Sequence edits in a minibinder designed against BRCA1-associated RING domain protein 1

The target was BRCA1-associated RING domain protein 1 from Geodia barretti, possibly a single domain of it.

Target sequence: MQCQQWCNTRPALSRLIQLLSCPLCDSLMSDPCVLNNCNHHFCRRCIEWSISEKQASCPICLLPAWAKDVKSDRQIGTVIGCVSSMDSHILQGDDMEVLFLIL

Starting binder sequence: NIIEIVKEIKEVVKEVLEDAANDGDAAINLFLLILLLIIVVNLRRRRRRRKKKKEDEEEEKILDEIIELYEKATKIIEEAAKK

The predicted pose of the binder on its target:
């Protein structure tokens, strides 16, 4: 039967969004950061809080991690912004304001 | 984790092209192609700044495949613009 518009894209985009989500807050990463030793990504706020208030280690692999190991990943941040714009356009329908942000 | 992200970006690009071929809405196709181009450019800048690793070779292959898909999409847009 005929697919809805973007029917093949929506599942792939949802999986990509899940991959770009912070495991500490379960939302798309805000100010994404990476731990240099293990290359796991988190929101800056989330990982800095976890290291200072809980345990000085990666929440995923438990390798030691310190505040100095947290590095911003601006390029992933740009990817997240683009993915968020695609998500608004494809999954939530006809938001013409997303097009104006690109143009 | 990065390799999984890049693989999924490739799937998104592939599915956008398939869905765009089935739906003939050229304005939506152009918007999505611009977004995909921005994503690819940013990922290539990330790769160029990273040190060489075995995982970087797989990432580069996947990025090259994404660029091939983008070039195919630009031909579709160019043909539509000639009308």
């Amino acid at each position: 039967m005929q697919c809805q518009q973007w029917c093949n894209t929506r599942p792939a985009l949802s999986r990509l969004i899940q991959l770009l989500s912070c495991p500490l807050c379960d939302s798309l990463m805000s100010d994404p950061c990476v731990l240099n030793n293990c290359n796991h990504h988190f929101c800056r706020r989330c990982i800095e809080w976890s290291i200072s208030e809980k345990q000085a280690s990666c929440p995923i692999c438990l390798l030691p991690a310190w505040a100095k190991d947290v590095k911003s990943d601006r390029q992933i941040g740009t990817v997240i912004g683009c993915v968020s714009s695609m998500d608004s356009h494809i999954l939530q329908g006809d938001d013409m304001e997303v097009l104006f942000l690109i143009l | 984790n990065i390799i999984e992200i890049v693989k999924e970006i490739k799937e998104v690009v592939k599915e956008v092209l398939e869905d765009a071929a089935n739906d003939g809405d050229a304005a939506i196709n152009l918007f999505l192609l611009i977004l995909l181009l921005i994503i690819v450019v940013n990922l290539r800048r990330r790769r160029r700044r990273r040190k060489k690793k075995k995982e970087d070779e797989e990432e580069e292959k996947i990025l090259d495949e994404i660029i091939e898909l983008y070039e195919k999409a630009t031909k579709i847009i160019e043909e539509a613009a000639k009308k």

All structures were computer models, and all effects on binding were predicted from those models rather than measured.

Trial 1 combined the binder edits E4I, L32H, L36M and R46Q. E4, in helix 1, touched target L19. In helix 2, L32 met target W6, M86 and I90, L36 met target M86, and R46 formed a salt bridge with target D73. The variant ranked far lower than the start and could not be placed reliably. A polar histidine in a hydrophobic patch, or the lost charge pair, may have been responsible.

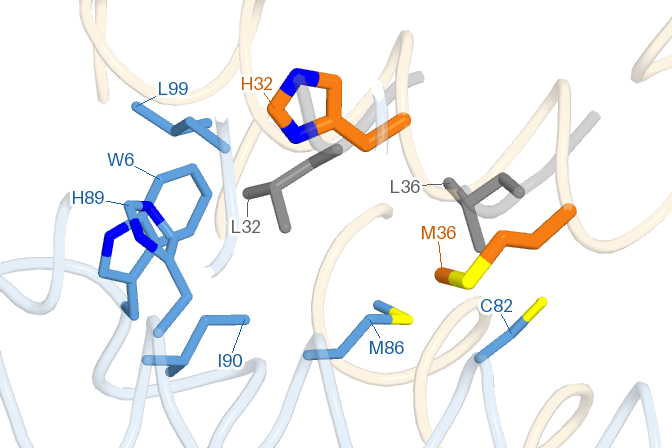
L32H and L36M overlaid on the earlier pose near target W6, M86 and I90, with old side chains gray, new ones orange and target residues blue. The close-ups each come from a single predicted structure, whose polar contacts are dashed; a bond that most other predictions lack is treated as absent in the text.

Trial 2 paired D19Y with F31D. D19, in helix 1, hydrogen-bonded to target N8 and T9, while F31, in helix 2, lay against target H89, L99 and I102. This design ranked far lower, with no dependable pose. Tyrosine probably could not reproduce aspartate's hydrogen bonds, and a carboxylate would suit F31's largely nonpolar surroundings poorly.

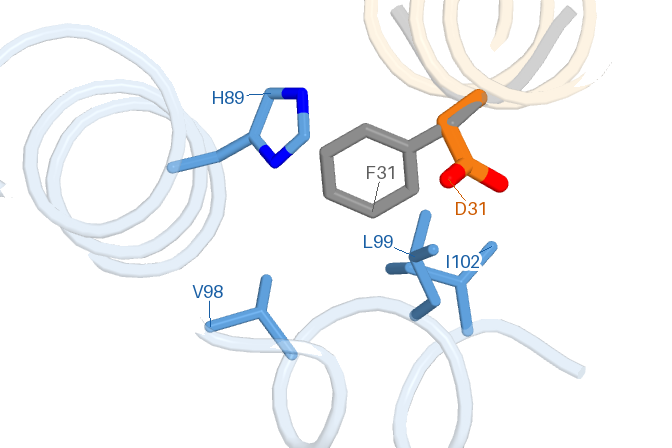
F31D overlaid on the earlier pose near target H89, L99 and I102.

Trial 3 introduced I39Y and R45L in helix 2, where I39 contacted target V79 and C82 and R45 grazed target Q75. It ranked lower. The binder shifted, and neither new residue kept a stable contact, suggesting that tyrosine was too bulky for the site.

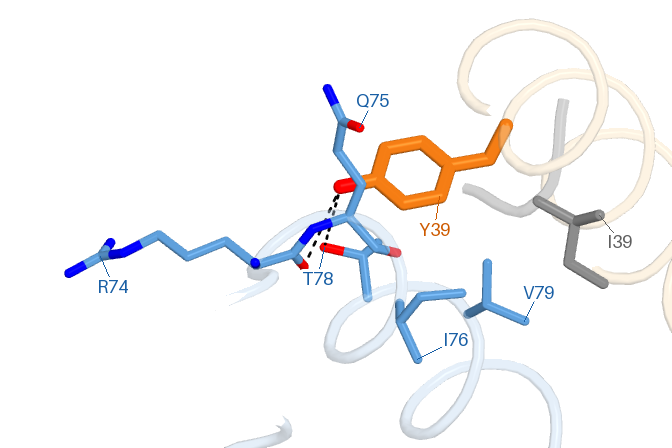
I39Y near target Q75, T78 and V79, with the old binder overlaid on the new pose.

In trial 4, I9R and F31V replaced the helix 1 isoleucine touching target L16 and the ring beside target H89. The result ranked far lower, and its placement was uncertain. Burying a charge and shrinking the aromatic side chain were both plausible causes.

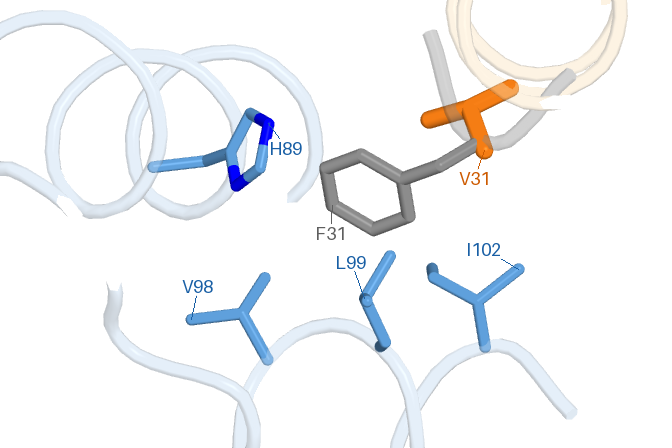
F31V overlaid on the earlier pose near target H89, L99 and I102.

Trial 5 made E59I in helix 3 and K83Q at the C-terminus, both positions without lasting target contact. The design ranked higher and became the running best. Neither new residue engaged the target. Binder N42 gained a hydrogen bond to the backbone of target Q75, but the contacts did not clearly explain the improvement.

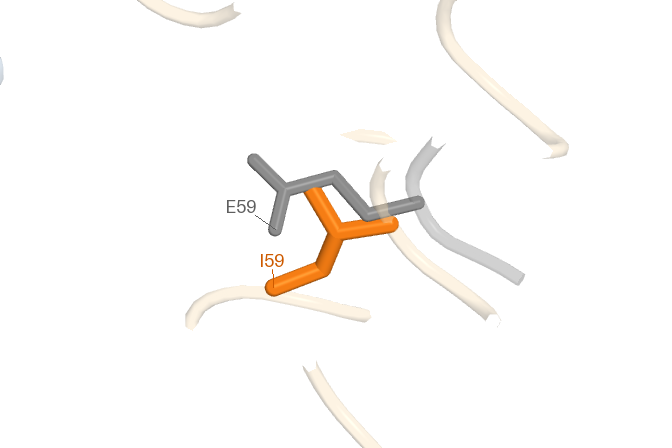
E59I, with no target residue near enough to show.

Trial 6 tested E8Q and E15K in helix 1. E8 formed a salt bridge with target R15 and lay along target A12, L16 and L19, while E15 touched target N8 and T9. The ranking was essentially unchanged, and the edits were not kept. Q8 hydrogen-bonded to the backbone of target A12, and K15 also reached that residue, perhaps offsetting the lost salt bridge.

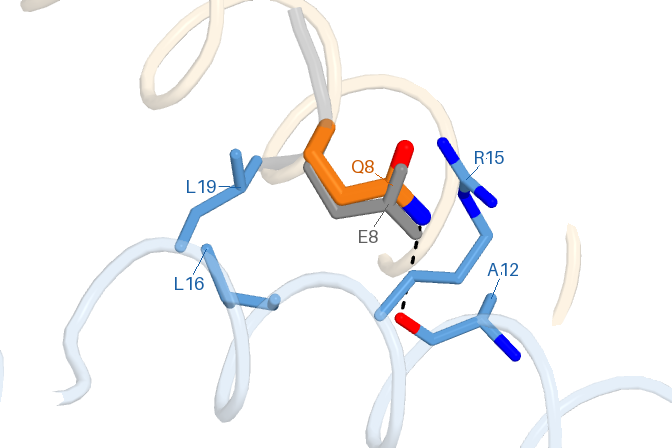
E8Q with target A12, R15, L16 and L19.

Trial 7 combined E15M, beside target N8 and T9, with N29M in helix 2, where asparagine skimmed target W6. The pair ranked higher and was carried forward. M15 kept both neighbours and its backbone hydrogen-bonded to target T9, while M29 remained peripheral. Binder D19 gained hydrogen bonds to the backbone of target C7 and N8, so helix 1 may have settled more closely.

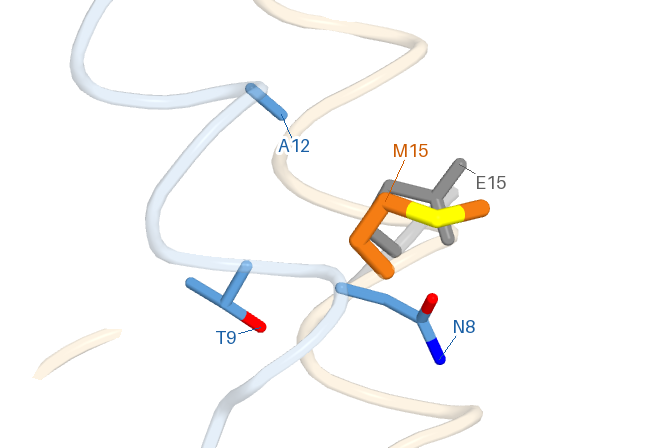
E15M with target N8, T9 and A12.

Trial 8 made D25A, at a loop residue just reaching target Q5 and W6, and I39L, facing target V79 and C82. It ranked far lower than the running best. A25 met target W6, but binder A20 and L32 lost that contact, and L39 only brushed target Q75 and V79. Shape at position 39 may therefore have mattered beyond hydrophobicity.

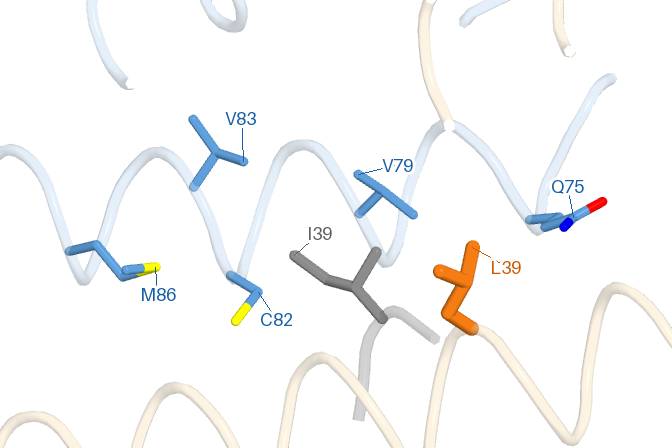
I39L with target Q75, V79 and C82.

In trial 9, I5T replaced the helix 1 partner of target L20, and R45E altered a marginal neighbour of target Q75. The variant ranked far lower. The pose moved, T5 met target L19 instead, and E45 had no stable partner. Binder F31 and L32 lost target H89 and W6, respectively, hinting that I5 helped to position the whole binder.

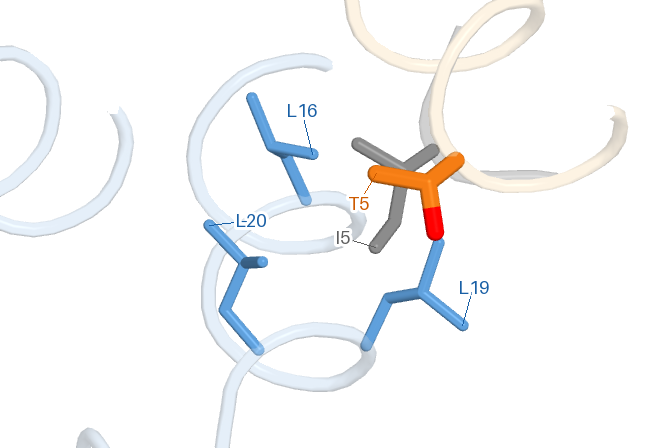
I5T with target L16, L19 and L20.

Trial 10 paired I5T, opposite target L20, with E18K, whose helix 1 glutamate lightly touched target N8. This also ranked far lower. K18 rested against target N8, but T5 scarcely reached the target leucines, and the same F31 and L32 contacts disappeared. Although never tested alone, the smaller, more polar threonine was the likely shared cause.

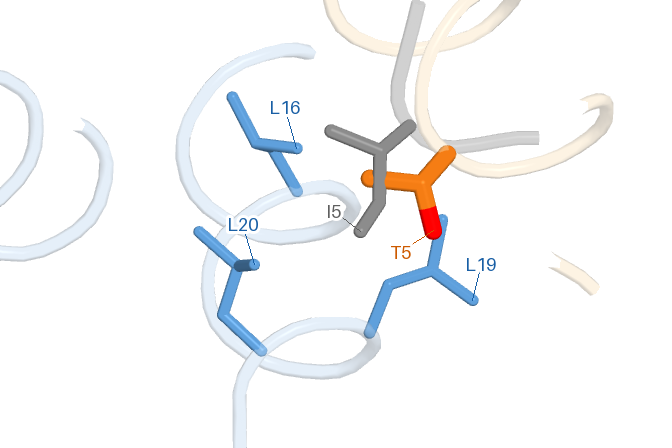
I5T beside the target leucines L16, L19 and L20.

Trial 11 altered helix 2 with L35N, L36I, I38T and N42T. L35 touched target C82 and M86, L36 the latter and I38 the former. N42 contacted target T78 and hydrogen-bonded to target Q75. Ranking higher, this became the running best. All four positions kept their neighbours, although T42 lacked the hydrogen bonds, and binder R46 gained contact with target I76. Compact side chains may have seated the helix better, but no single edit could be credited.

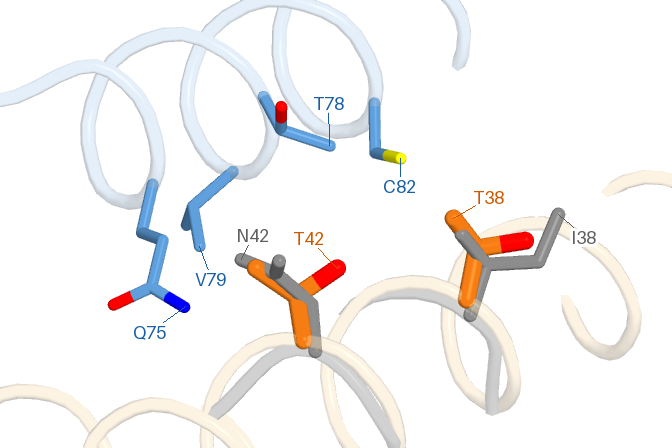
N42T and I38T with target Q75, T78, V79 and C82.

Trial 12 comprised E11N and D23S. E11, in helix 1, grazed target A12 and R15, and the loop residue D23 hydrogen-bonded through its backbone to target Q5. The design ranked about level and was not adopted. N11 stayed marginal and S23 lost the bond, which suggested that it contributed little.

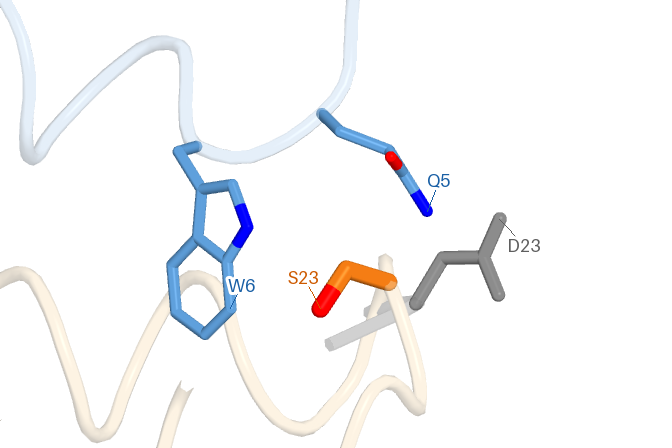
D23S with target Q5 and W6.

Trial 13 introduced T42Y and R46S. T42 touched target Q75 and T78, while R46 paired with target D73 and lay across target Q75 and I76. The variant ranked far lower. Y42 retained its neighbours, but S46 lost the salt bridge, and binder L43 moved from target V79 to Q75. Serine's short reach or tyrosine's bulk could have unsettled this part of the helix.

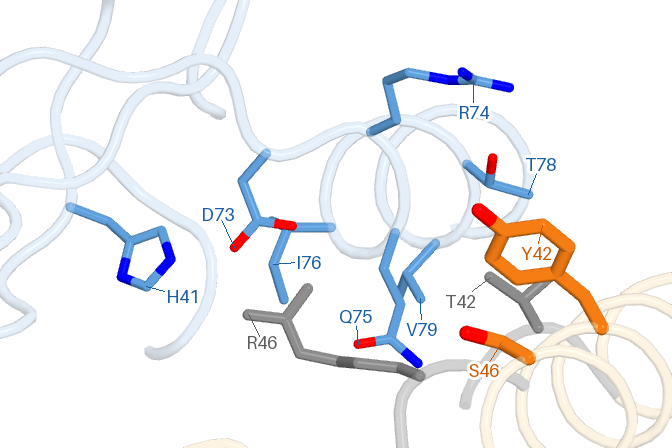
T42Y and R46S with target D73, Q75, I76 and T78.

In trial 14, V12I changed a helix 1 residue touching target A12 and L16, and I39P changed the partner of target V79 and C82. The result ranked lower. I12 additionally reached target L13 and P39 kept its contacts, but binder N35, T42 and R46 lost target C82, T78 and I76, respectively. Proline probably distorted helix 2.

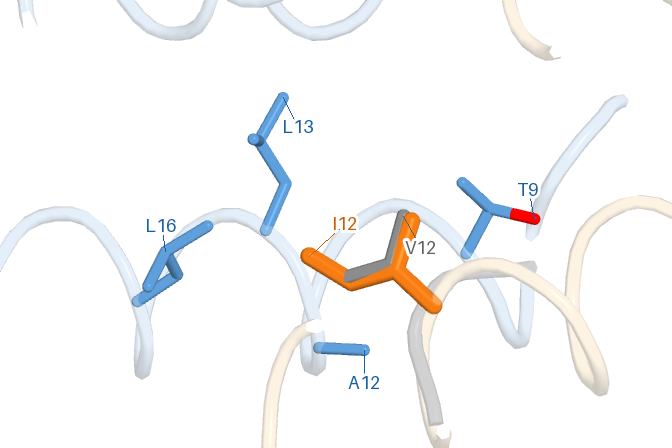
V12I with target A12, L13 and L16.

Trial 15 made E4K, E8F, E18M and A20V in helix 1. E4 met target L19, E8 paired with target R15, and E18 and A20 skimmed target N8 and W6, respectively. It ranked lower. K4 and F8 kept their neighbours, M18 contacted target N8, and V20 had no lasting contact. The salt bridge was lost, but glutamine had been tolerated there, so losing polarity at position 8 may have mattered more than losing charge.

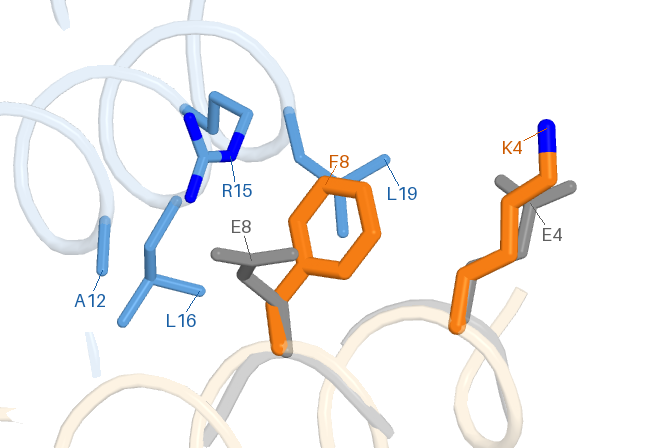
E8F and E4K with target R15, L16 and L19.

Trial 16 combined E8I, M15N, E18N and R46K. E8 and R46 formed the salt bridges with target R15 and D73, M15 touched target N8, T9 and A12, and E18 bordered target N8. This set ranked lower. I8 lost its bridge and target L19, and neither N18 nor K46 held a stable contact. A hydrogen bond from N15 to the backbone of target N8 and a new salt bridge from binder E11 to target R15 apparently did not compensate.

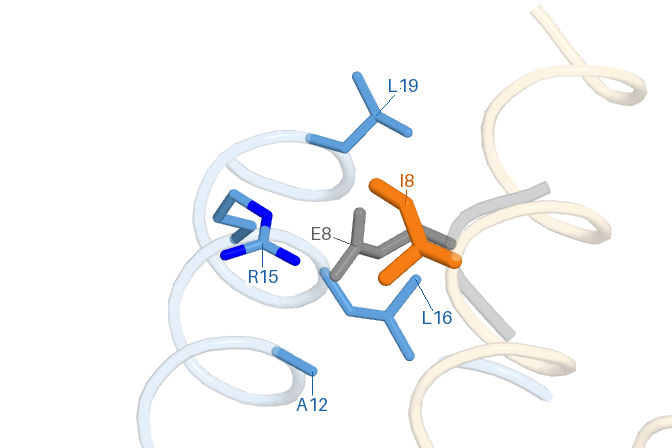
E8I with target R15, L16 and L19.

Trial 17 tested M15V, facing target N8, T9 and A12, with N35I, facing target C82 and M86. The pair ranked far lower. V15 no longer reached target A12, I35 kept its neighbours, and binder F31 lost target S85. Branching near the backbone may have fitted poorly at either site, but these modest changes did not explain so large a drop.

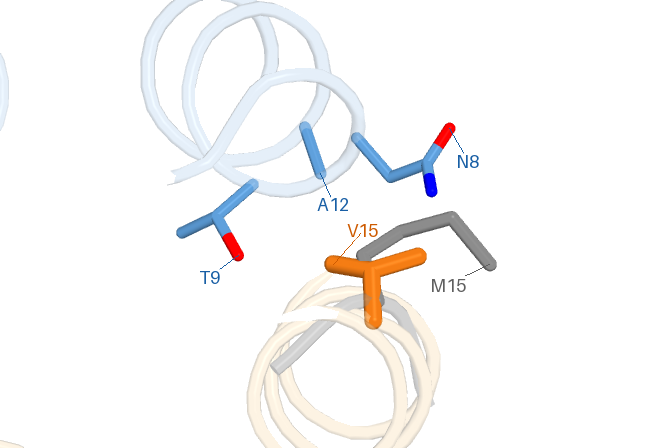
M15V with target N8, T9 and A12.

The best design overall came from trial 11. It carried E15M, N29M, L35N, L36I, I38T, N42T, E59I and K83Q, ranked far higher than the start and had a confidently predicted interface.

Final binder sequence: NIIEIVKEIKEVVKMVLEDAANDGDAAIMLFLLINILTIVVTLRRRRRRRKKKKEDEEIEKILDEIIELYEKATKIIEEAAKQ

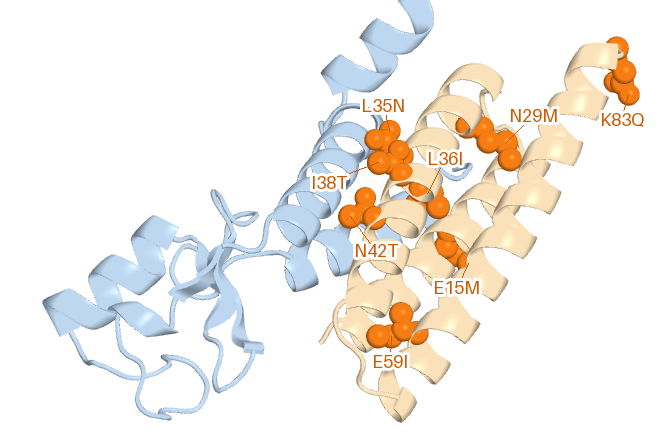
The final complex, with the target pale blue, the binder pale orange and side chains that differ from the start as orange spheres.

The predictions favored two binder helices presenting a hydrophobic face with polar anchors at its edges. In helix 1, this meant aliphatic I5, I9 and V12 against target L20, L16 and A12, glutamate or perhaps glutamine at position 8 beside target R15, a long unbranched side chain at position 15, and D19 hydrogen-bonding to target C7, N8 and T9. In helix 2, it meant aromatic F31 beside target H89, nonpolar L32 against target W6, M86 and I90, isoleucine at position 39 against target V79 and C82, and arginine at position 46 reaching target D73. Small polar residues were accommodated at binder positions 35, 38 and 42.

The predictions disfavored designs with threonine at binder position 5, a hydrophobic residue at 8 or a charge at 9, as well as those replacing D19, F31, L32, I39 or R46 or combining M15V with N35I. Because edits always came in groups, these preferences remained inferences, best supported at positions 5, 31, 39 and 46, where different combinations pointed the same way.